# Refining a minibinder against RimI, swap by swap

The target was ribosomal protein S18 acetylase RimI, from Bacillaceae.

Target sequence: MEIKRLGKEDGKDYWELRLEALQKNPEAFLTSYQAAVEKKDPIQTIQSRLEAANNYTYGAYLADQLVGIVTMLRNEHAKTAHKADILAMYVSSEARRHNVGFQLIRKAQEEAYTIGIEQLELSVVAGNLPAKKLYEKAGFSRYGVEPNAIKENGEYMDEELMICFIDSPNPA

Starting binder: SSSPYPQPFGFRARVAVRYVLQTPPEKVSPEMARKMEAILAEGKRTGRSREAFEKLLKLMKEHGIDVEDLF

Computed backbone of the complex, before any changes:
């Protein structure tokens, strides 16, 4: 399994995995599958995003198939450039046994240290215990709760706000 | 010590605004930036972050910027 920063050449693979994510885990994403398939020039849009200076998207390849993605979006303002957000985490169910989600987060944390990012932040749906446990194992801690962050099927869901401080290039 | 209470404005809305404001000036006018700041200020004042985020998404789409794929 190879984990690398995705570039323009990975745009088609990224879009295909994104569509899978929207179909299999619609509750985890803001965009619906229906809205996504109606987009014009989605691959060009993804390629532009992957090339953006503060966008660090990492992907996990298994036998030349992209099976996991995560985005680290760095703040550009000088006073907050030590911070970044973790977004759009998805791992295909076919790659579950390879601990791909944890390895993607560790890759992002290692790269954050290298480029001078000192803290990472994310949100996770309060009922998503597997994701919460994964982030806790990677060193994230809850610092807040956003009440009623998502409304789906008439039901409100809170999100937990989590932070990880980057203090070393992942010892051991 | 940091506050354990929910922030008045949600995570996705904060990320989306920052992303758009970091977009090249030819895509984000000063007027659009002012409208975004007004929506954020209202959301912070009322504590209704979900409604503020929906207004932000609508404003961004009206200007050809789709940030939903970030999430």
């Amino acid at each position: 399994m190879e984990i690398k920063r995705l570039g323009k050449e990975d745009g088609k693979d990224y879009w295909e995995l994104r569509l899978e994510a929207l179909q299999k885990n619609p509750e985890a994403f803001l965009t619906s599958y229906q809205a996504a398939v109606e987009k014009k020039d989605p691959i060009q849009t993804i390629q532009s995003r992957l090339e953006a200076a503060n966008n660090y998207t990492y992907g996990a390849y298994l036998a030349d198939q992209l099976v996991g993605i995560v985005t680290m979006l760095r703040n550009e303002h000088a006073k907050t450039a030590h911070k970044a957000d973790i977004l759009a985490m998805y791992v295909s169910s076919e790659a579950r046994r390879h601990n791909v989600g944890f390895q993607l987060i560790r890759k992002a944390q290692e790269e954050a240290y290298t480029i001078g990012i000192e803290q990472l932040e994310l949100s996770v749906v309060a009922g998503n215990l597997p994701a919460k446990k994964l982030y806790e194992k990677a060193g994230f801690s809850r610092y807040g709760v956003e009440p009623n962050a998502i409304k789906e099927n008439g039901e409100y869901m809170d999100e937990e706000l989590m932070i990880c401080f980057i203090d070393s290039p992942n010892p051991a | 010590s940091s506050s354990p209470y929910p922030q008045p404005f949600g995570f996705r809305a904060r990320v989306a605004v920052r992303y758009v404001l970091q977009t090249p000036p030819e895509k984000v006018s000063p007027e659009m930036a002012r409208k975004m700041e007004a929506i954020l200020a209202e959301g912070k004042r009322t504590g209704r972050s979900r409604e503020a985020f929906e207004k932000l998404l609508k404003l961004m789409k009206e200007h050809g910027i789709d940030v939903e794929d970030l999430f």

Every structure and binding outcome here is a computer prediction, not a measurement.

## Round 1: Position 11

The first swap was F to P at position 11, in the binder's first helix, where the ring lay against target D85, L87 and E121 through S123. The predicted effect was strongly negative, and the binder could not be placed reliably. Proline probably both removed that packing and disturbed the helix.

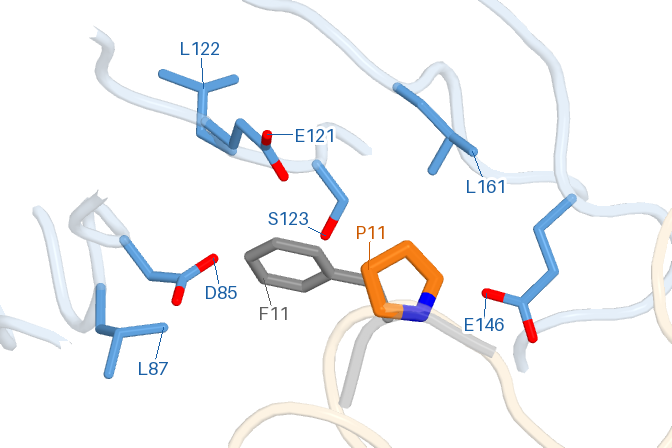
F to P at position 11, with the old side chain gray, the new one orange, and target residues including D85 and L87 blue. The close-ups each come from a single predicted structure, whose polar contacts are dashed; only those that persist from model to model count as bonds in the text.

## Round 2: Positions 11, 69 and 71

This round combined F to L at position 11, D to L at 69 and F to I at 71. Binder D69 had formed a salt bridge with target K39, while F71 touched target L30 and L87. The modelled interface deteriorated sharply, leaving no dependable placement. Losing two rings and a charge may have been too much.

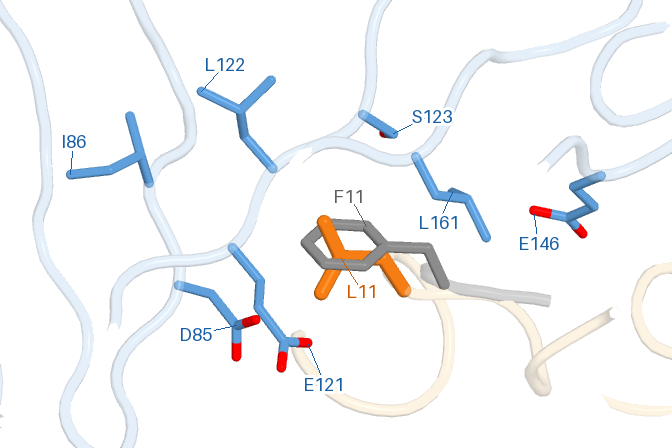
F to L at position 11, near target D85, E121 and L122.

## Round 3: Positions 18 and 53

Next came R to V at position 18 and F to K at 53. The arginine had bonded to target N75 and D85, and the phenylalanine rested on target L30. The pair was predicted to impair binding severely. The geometry was uncertain, but neither replacement seemed suited to the old partners.

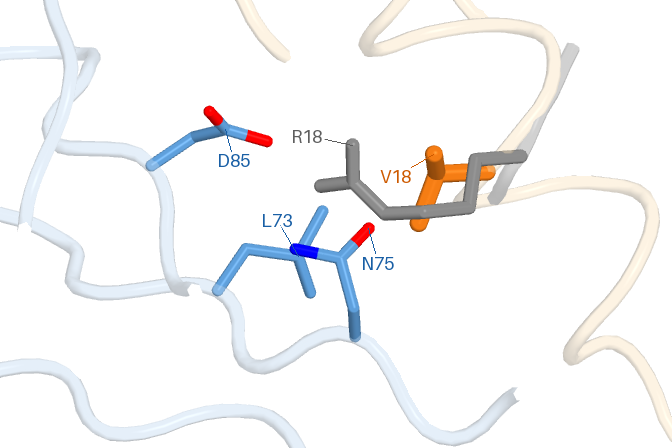
R to V at position 18, beside target L73, N75 and D85.

## Round 4: Positions 3, 6 and 11

The swaps were S to A at position 3, P to A at 6 and F to Y at 11. Of these binder residues, only F11 had made substantial contact. The combination was predicted to be neutral and was set aside. Tyrosine retained most of the packing and added hydrogen bonds to target D85 and the E121 backbone, suggesting room for a hydroxyl.

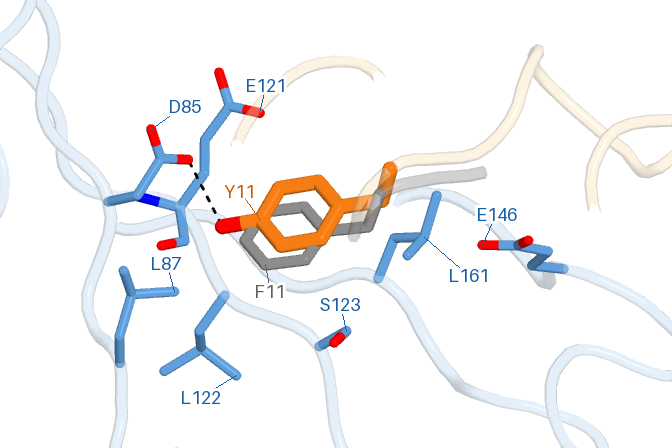
F to Y at position 11, among target D85, E121 and L161.

## Round 5: Positions 69 and 71

In the binder's tail, D to Y at position 69 and F to L at 71 replaced residues touching target K39 and L30, respectively. The predicted effect was negative. No trustworthy complex emerged, so the lost salt bridge and terminal ring were only possible causes.

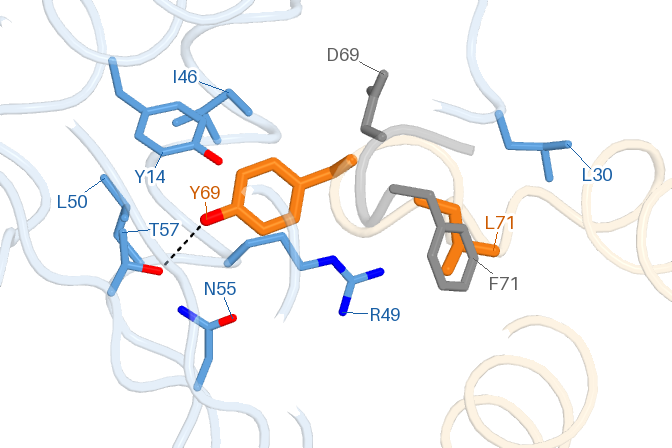
D to Y at position 69 and F to L at 71, near target L30, I46 and R49.

## Round 6: Positions 10, 69 and 70

G to K at position 10 accompanied D to Q at 69 and L to W at 70. The old residues had respectively grazed target E146, paired with K39 and leaned on R49. This set was predicted to be highly deleterious, and the binder's position was unresolved. Added bulk or the missing negative charge could have been responsible.

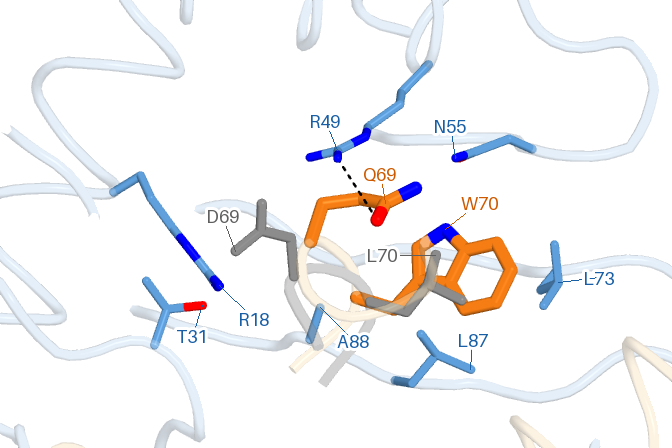
D to Q at position 69 and L to W at 70, near target T31, R49 and L87.

## Round 7: Positions 11, 24 and 53

F to Y at position 11 returned, with P to H at 24 and F to M at 53. Binder F11 had lain against the target's strands and F53 against target L30, while P24 had no lasting partner. The modelled interface improved, and this design became the current lead.

The binder shifted, its Y11 again bonded to target D85 and E121, and its M53 stayed on target L30. Binder H24 made no stable contact. Since Y11 had also appeared in a neutral combination, no single swap could take the credit.

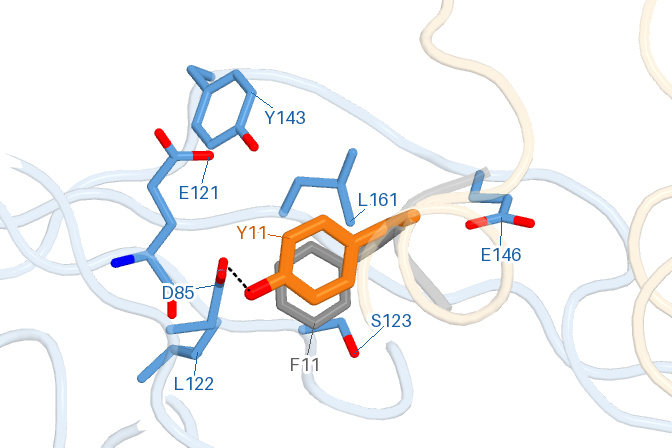
F to Y at position 11, beside target D85, E121 and S123.

## Round 8: Positions 6 and 7

P to A at position 6 and Q to N at 7 altered loop residues that only brushed target Y143 and V145. The pair was predicted to be beneficial and was carried forward.

In the shifted complex, binder N7 hydrogen-bonded to the backbone of target I86 and A88, and binder Y5 settled against target M89 and V91. Removing a rigid proline and shortening the amide may together have let the loop fit this surface.

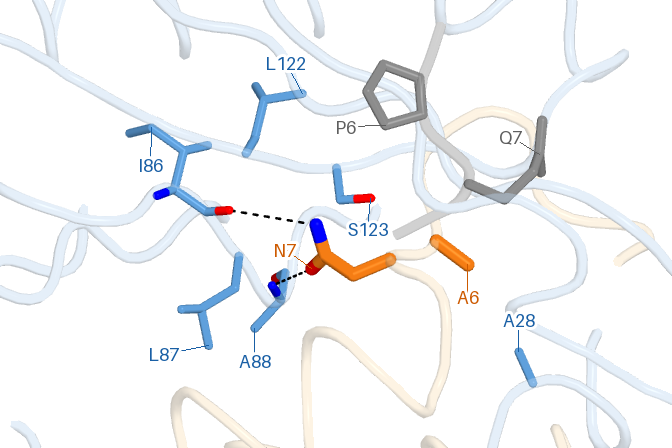
P to A at position 6 and Q to N at 7, near target A28, I86 and A88, with the old binder overlaid on the new pose.

## Round 9: Positions 2, 7 and 8

This round tried S to T at position 2, N to V at 7 and P to H at 8. Their target partners had included N25, I86 and S123 through V125, respectively. The predicted effect was neutral, so the current lead stood. The loop moved to target Y143, V145 and P147, where new contacts apparently offset those lost.

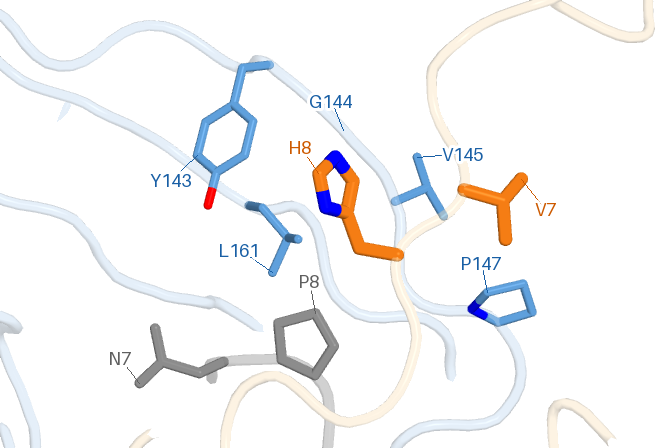
N to V at position 7 and P to H at 8, near target Y143, V145 and P147, with the old binder overlaid on the new pose.

## Round 10: Position 23

T to N at position 23 changed a first-helix residue with no consistent target contact. It was predicted to be neutral and was not kept. The asparagine hydrogen-bonded to target N54, but the binder shifted and its P4 and Y5 lost contacts, perhaps cancelling the gain.

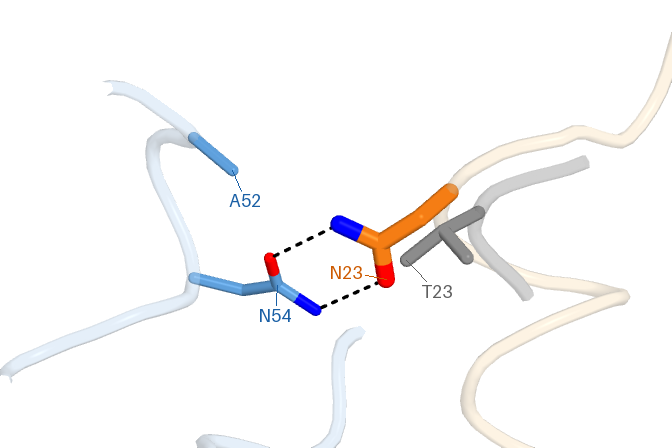
T to N at position 23, beside target A52 and N54.

## Round 11: Position 49

S to W at position 49 enlarged a third-helix residue that had only skimmed target A149 and I150. The swap was predicted to improve binding and joined the current lead.

The tryptophan hydrogen-bonded to the backbone of target A149, probably because its ring NH could reach farther than serine's hydroxyl. Other contacts changed too, including a new bond from binder Y19 to target R49, so the benefit may not have been purely local.

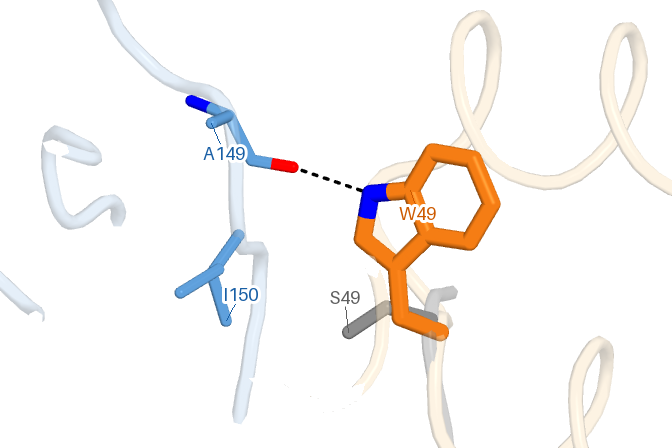
S to W at position 49, beside target A149 and I150.

## Round 12: Positions 4, 8 and 67

The swaps were P to N at position 4, P to S at 8 and V to W at 67. Binder P4 had bonded through its backbone to target N128, P8 covered target S123 through V125, and V67 grazed target R49. The modelled interface deteriorated greatly.

Binder N4 lost its hold, S8 traded packing for a hydrogen bond to target E159, and W67 stayed peripheral. The prolines may have supplied both shape and nonpolar surface.

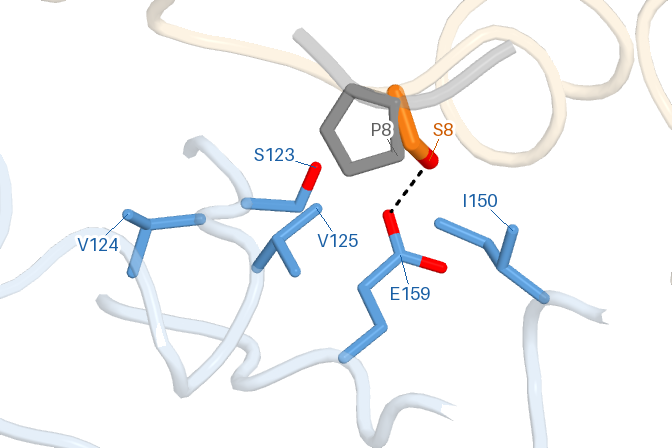
P to S at position 8, near target S123, V125 and E159.

## Round 13: Positions 5 and 7

Y to N at position 5 came with N to I at 7. The tyrosine had nestled among target M89, V91, A131 and L134, and the asparagine bonded to the backbone of target I86. The predicted effect was strongly negative.

Binder N5 bonded to the backbone of target V91 but no longer reached A131 or L134, while binder I7 touched target L87. Because valine at position 7 had featured in a neutral design, losing the ring from a hydrophobic patch seemed the likelier cause, though neither swap was tested alone.

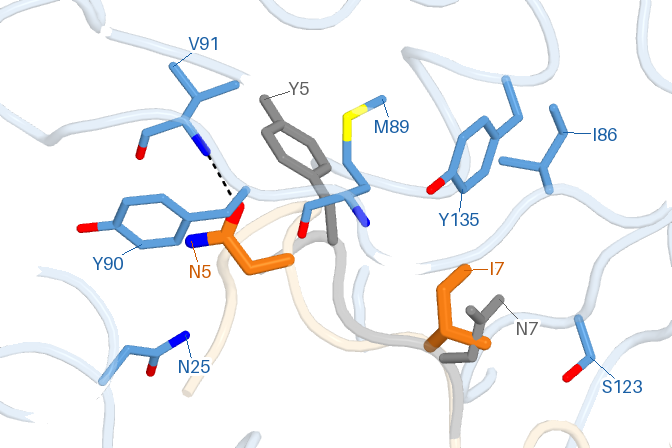
Y to N at position 5 and N to I at 7, among target I86, M89 and V91.

## Round 14: Position 68

E to Q at position 68 changed a tail residue hydrogen-bonded to target T31. It was predicted to be deleterious. Glutamine kept that bond, but binder Y19, L70 and F71 each lost a contact. The charge may have helped position the tail, though the local contacts did not show how.

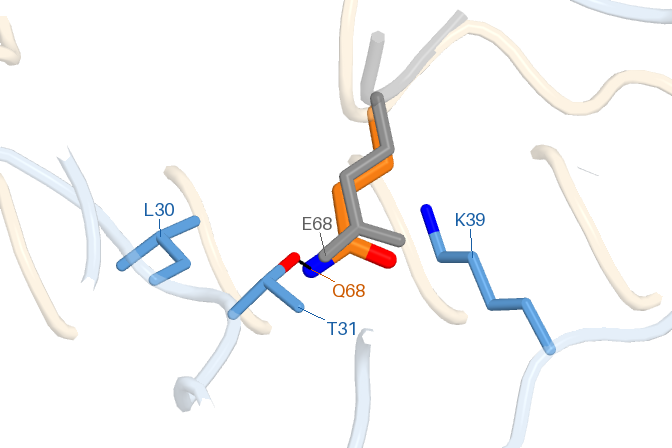
E to Q at position 68, near target L30, T31 and K39.

## Round 15: Positions 4, 47 and 71

This round joined P to L at position 4, G to E at 47 and F to Q at 71. The first two had made backbone bonds to target N128 and K151, and the ring touched target L87. The set was predicted to impair binding greatly.

Binder L4 kept its bond, but E47 sat near the similarly charged target E146, and Q71 exchanged packing for a bond to the backbone of target L30. Repulsion and lost hydrophobic contact were both plausible causes.

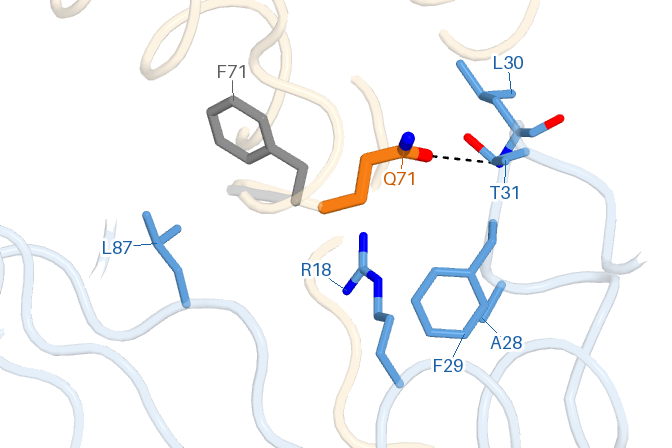
F to Q at position 71, near target R18, L30 and L87.

## Round 16: Position 18

R to I at position 18 replaced the binder arginine that touched target N75 and formed a salt bridge with D85. The modelled interface deteriorated. Isoleucine hardly reached N75 and could not pair with D85, suggesting, in line with round 3, that this site favored a long, positive side chain.

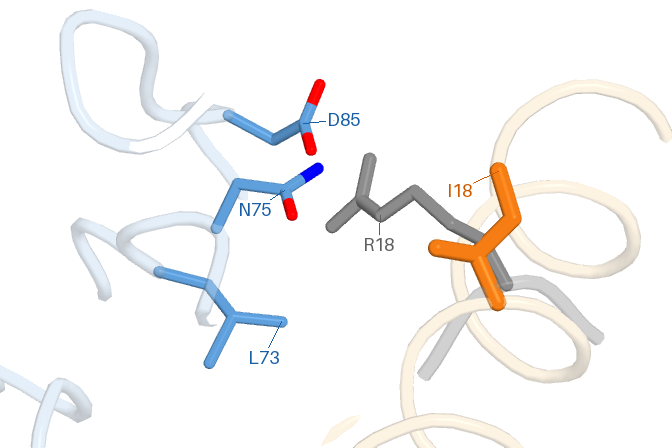
R to I at position 18, beside target L73, N75 and D85.

## Round 17: Positions 2 and 26

S to F at position 2 was paired with E to D at 26. The serine had hydrogen-bonded to target N25, while the glutamate had no regular partner. The predicted effect was neutral, and neither swap was kept. Phenylalanine only brushed N25, so that bond appeared dispensable.

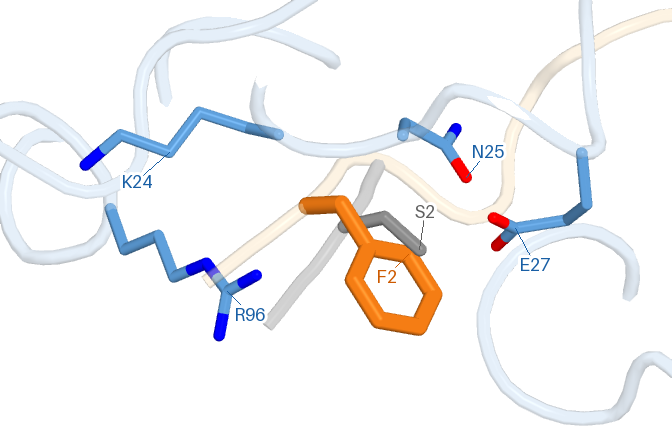
S to F at position 2, near target K24, N25 and E27.

## What RimI wants from a binder

The best design came from round 11: SSSPYANPFGYRARVAVRYVLQTHPEKVSPEMARKMEAILAEGKRTGRWREAMEKLLKLMKEHGIDVEDLF

It carried A6, N7, Y11, H24, W49 and M53, and its confidently modelled interface was predicted to be far better than the starting one.

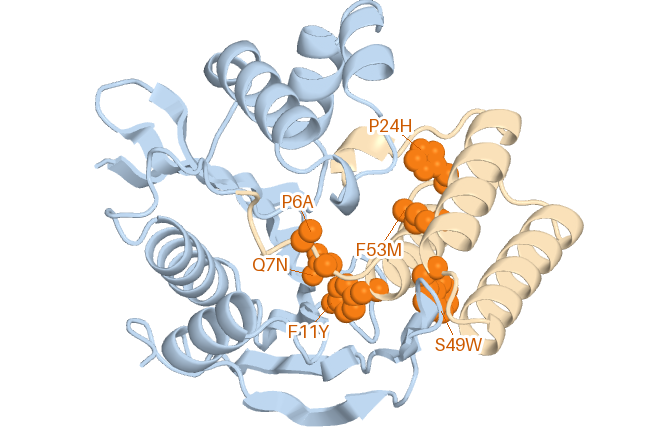
The final complex, with the target pale blue, the binder pale orange and the changed side chains as orange spheres.

In the binder's first helix, the predictions favored an aromatic ring at position 11 against the target's strands and arginine at 18 to pair with target D85. In the third helix, they favored tryptophan at 49, the only gain traced to a single swap, and accepted phenylalanine or methionine at 53 against target L30.

The opening loop did best with Y5 on the hydrophobic patch around target M89, N7 bonding to target backbone and P8 against target V124, although another loop arrangement fared similarly. The tail did best with acidic residues at 68 and 69, near target T31 and R49, and hydrophobic L70 and F71 against target L87.

The predictions argued against proline at 11, small polar residues at 5 and 8, an acid at 47, and removing the charges at 18, 68 or 69 or the ring at 71. Of these warnings, only those for positions 11, 18 and 68 rested on single swaps.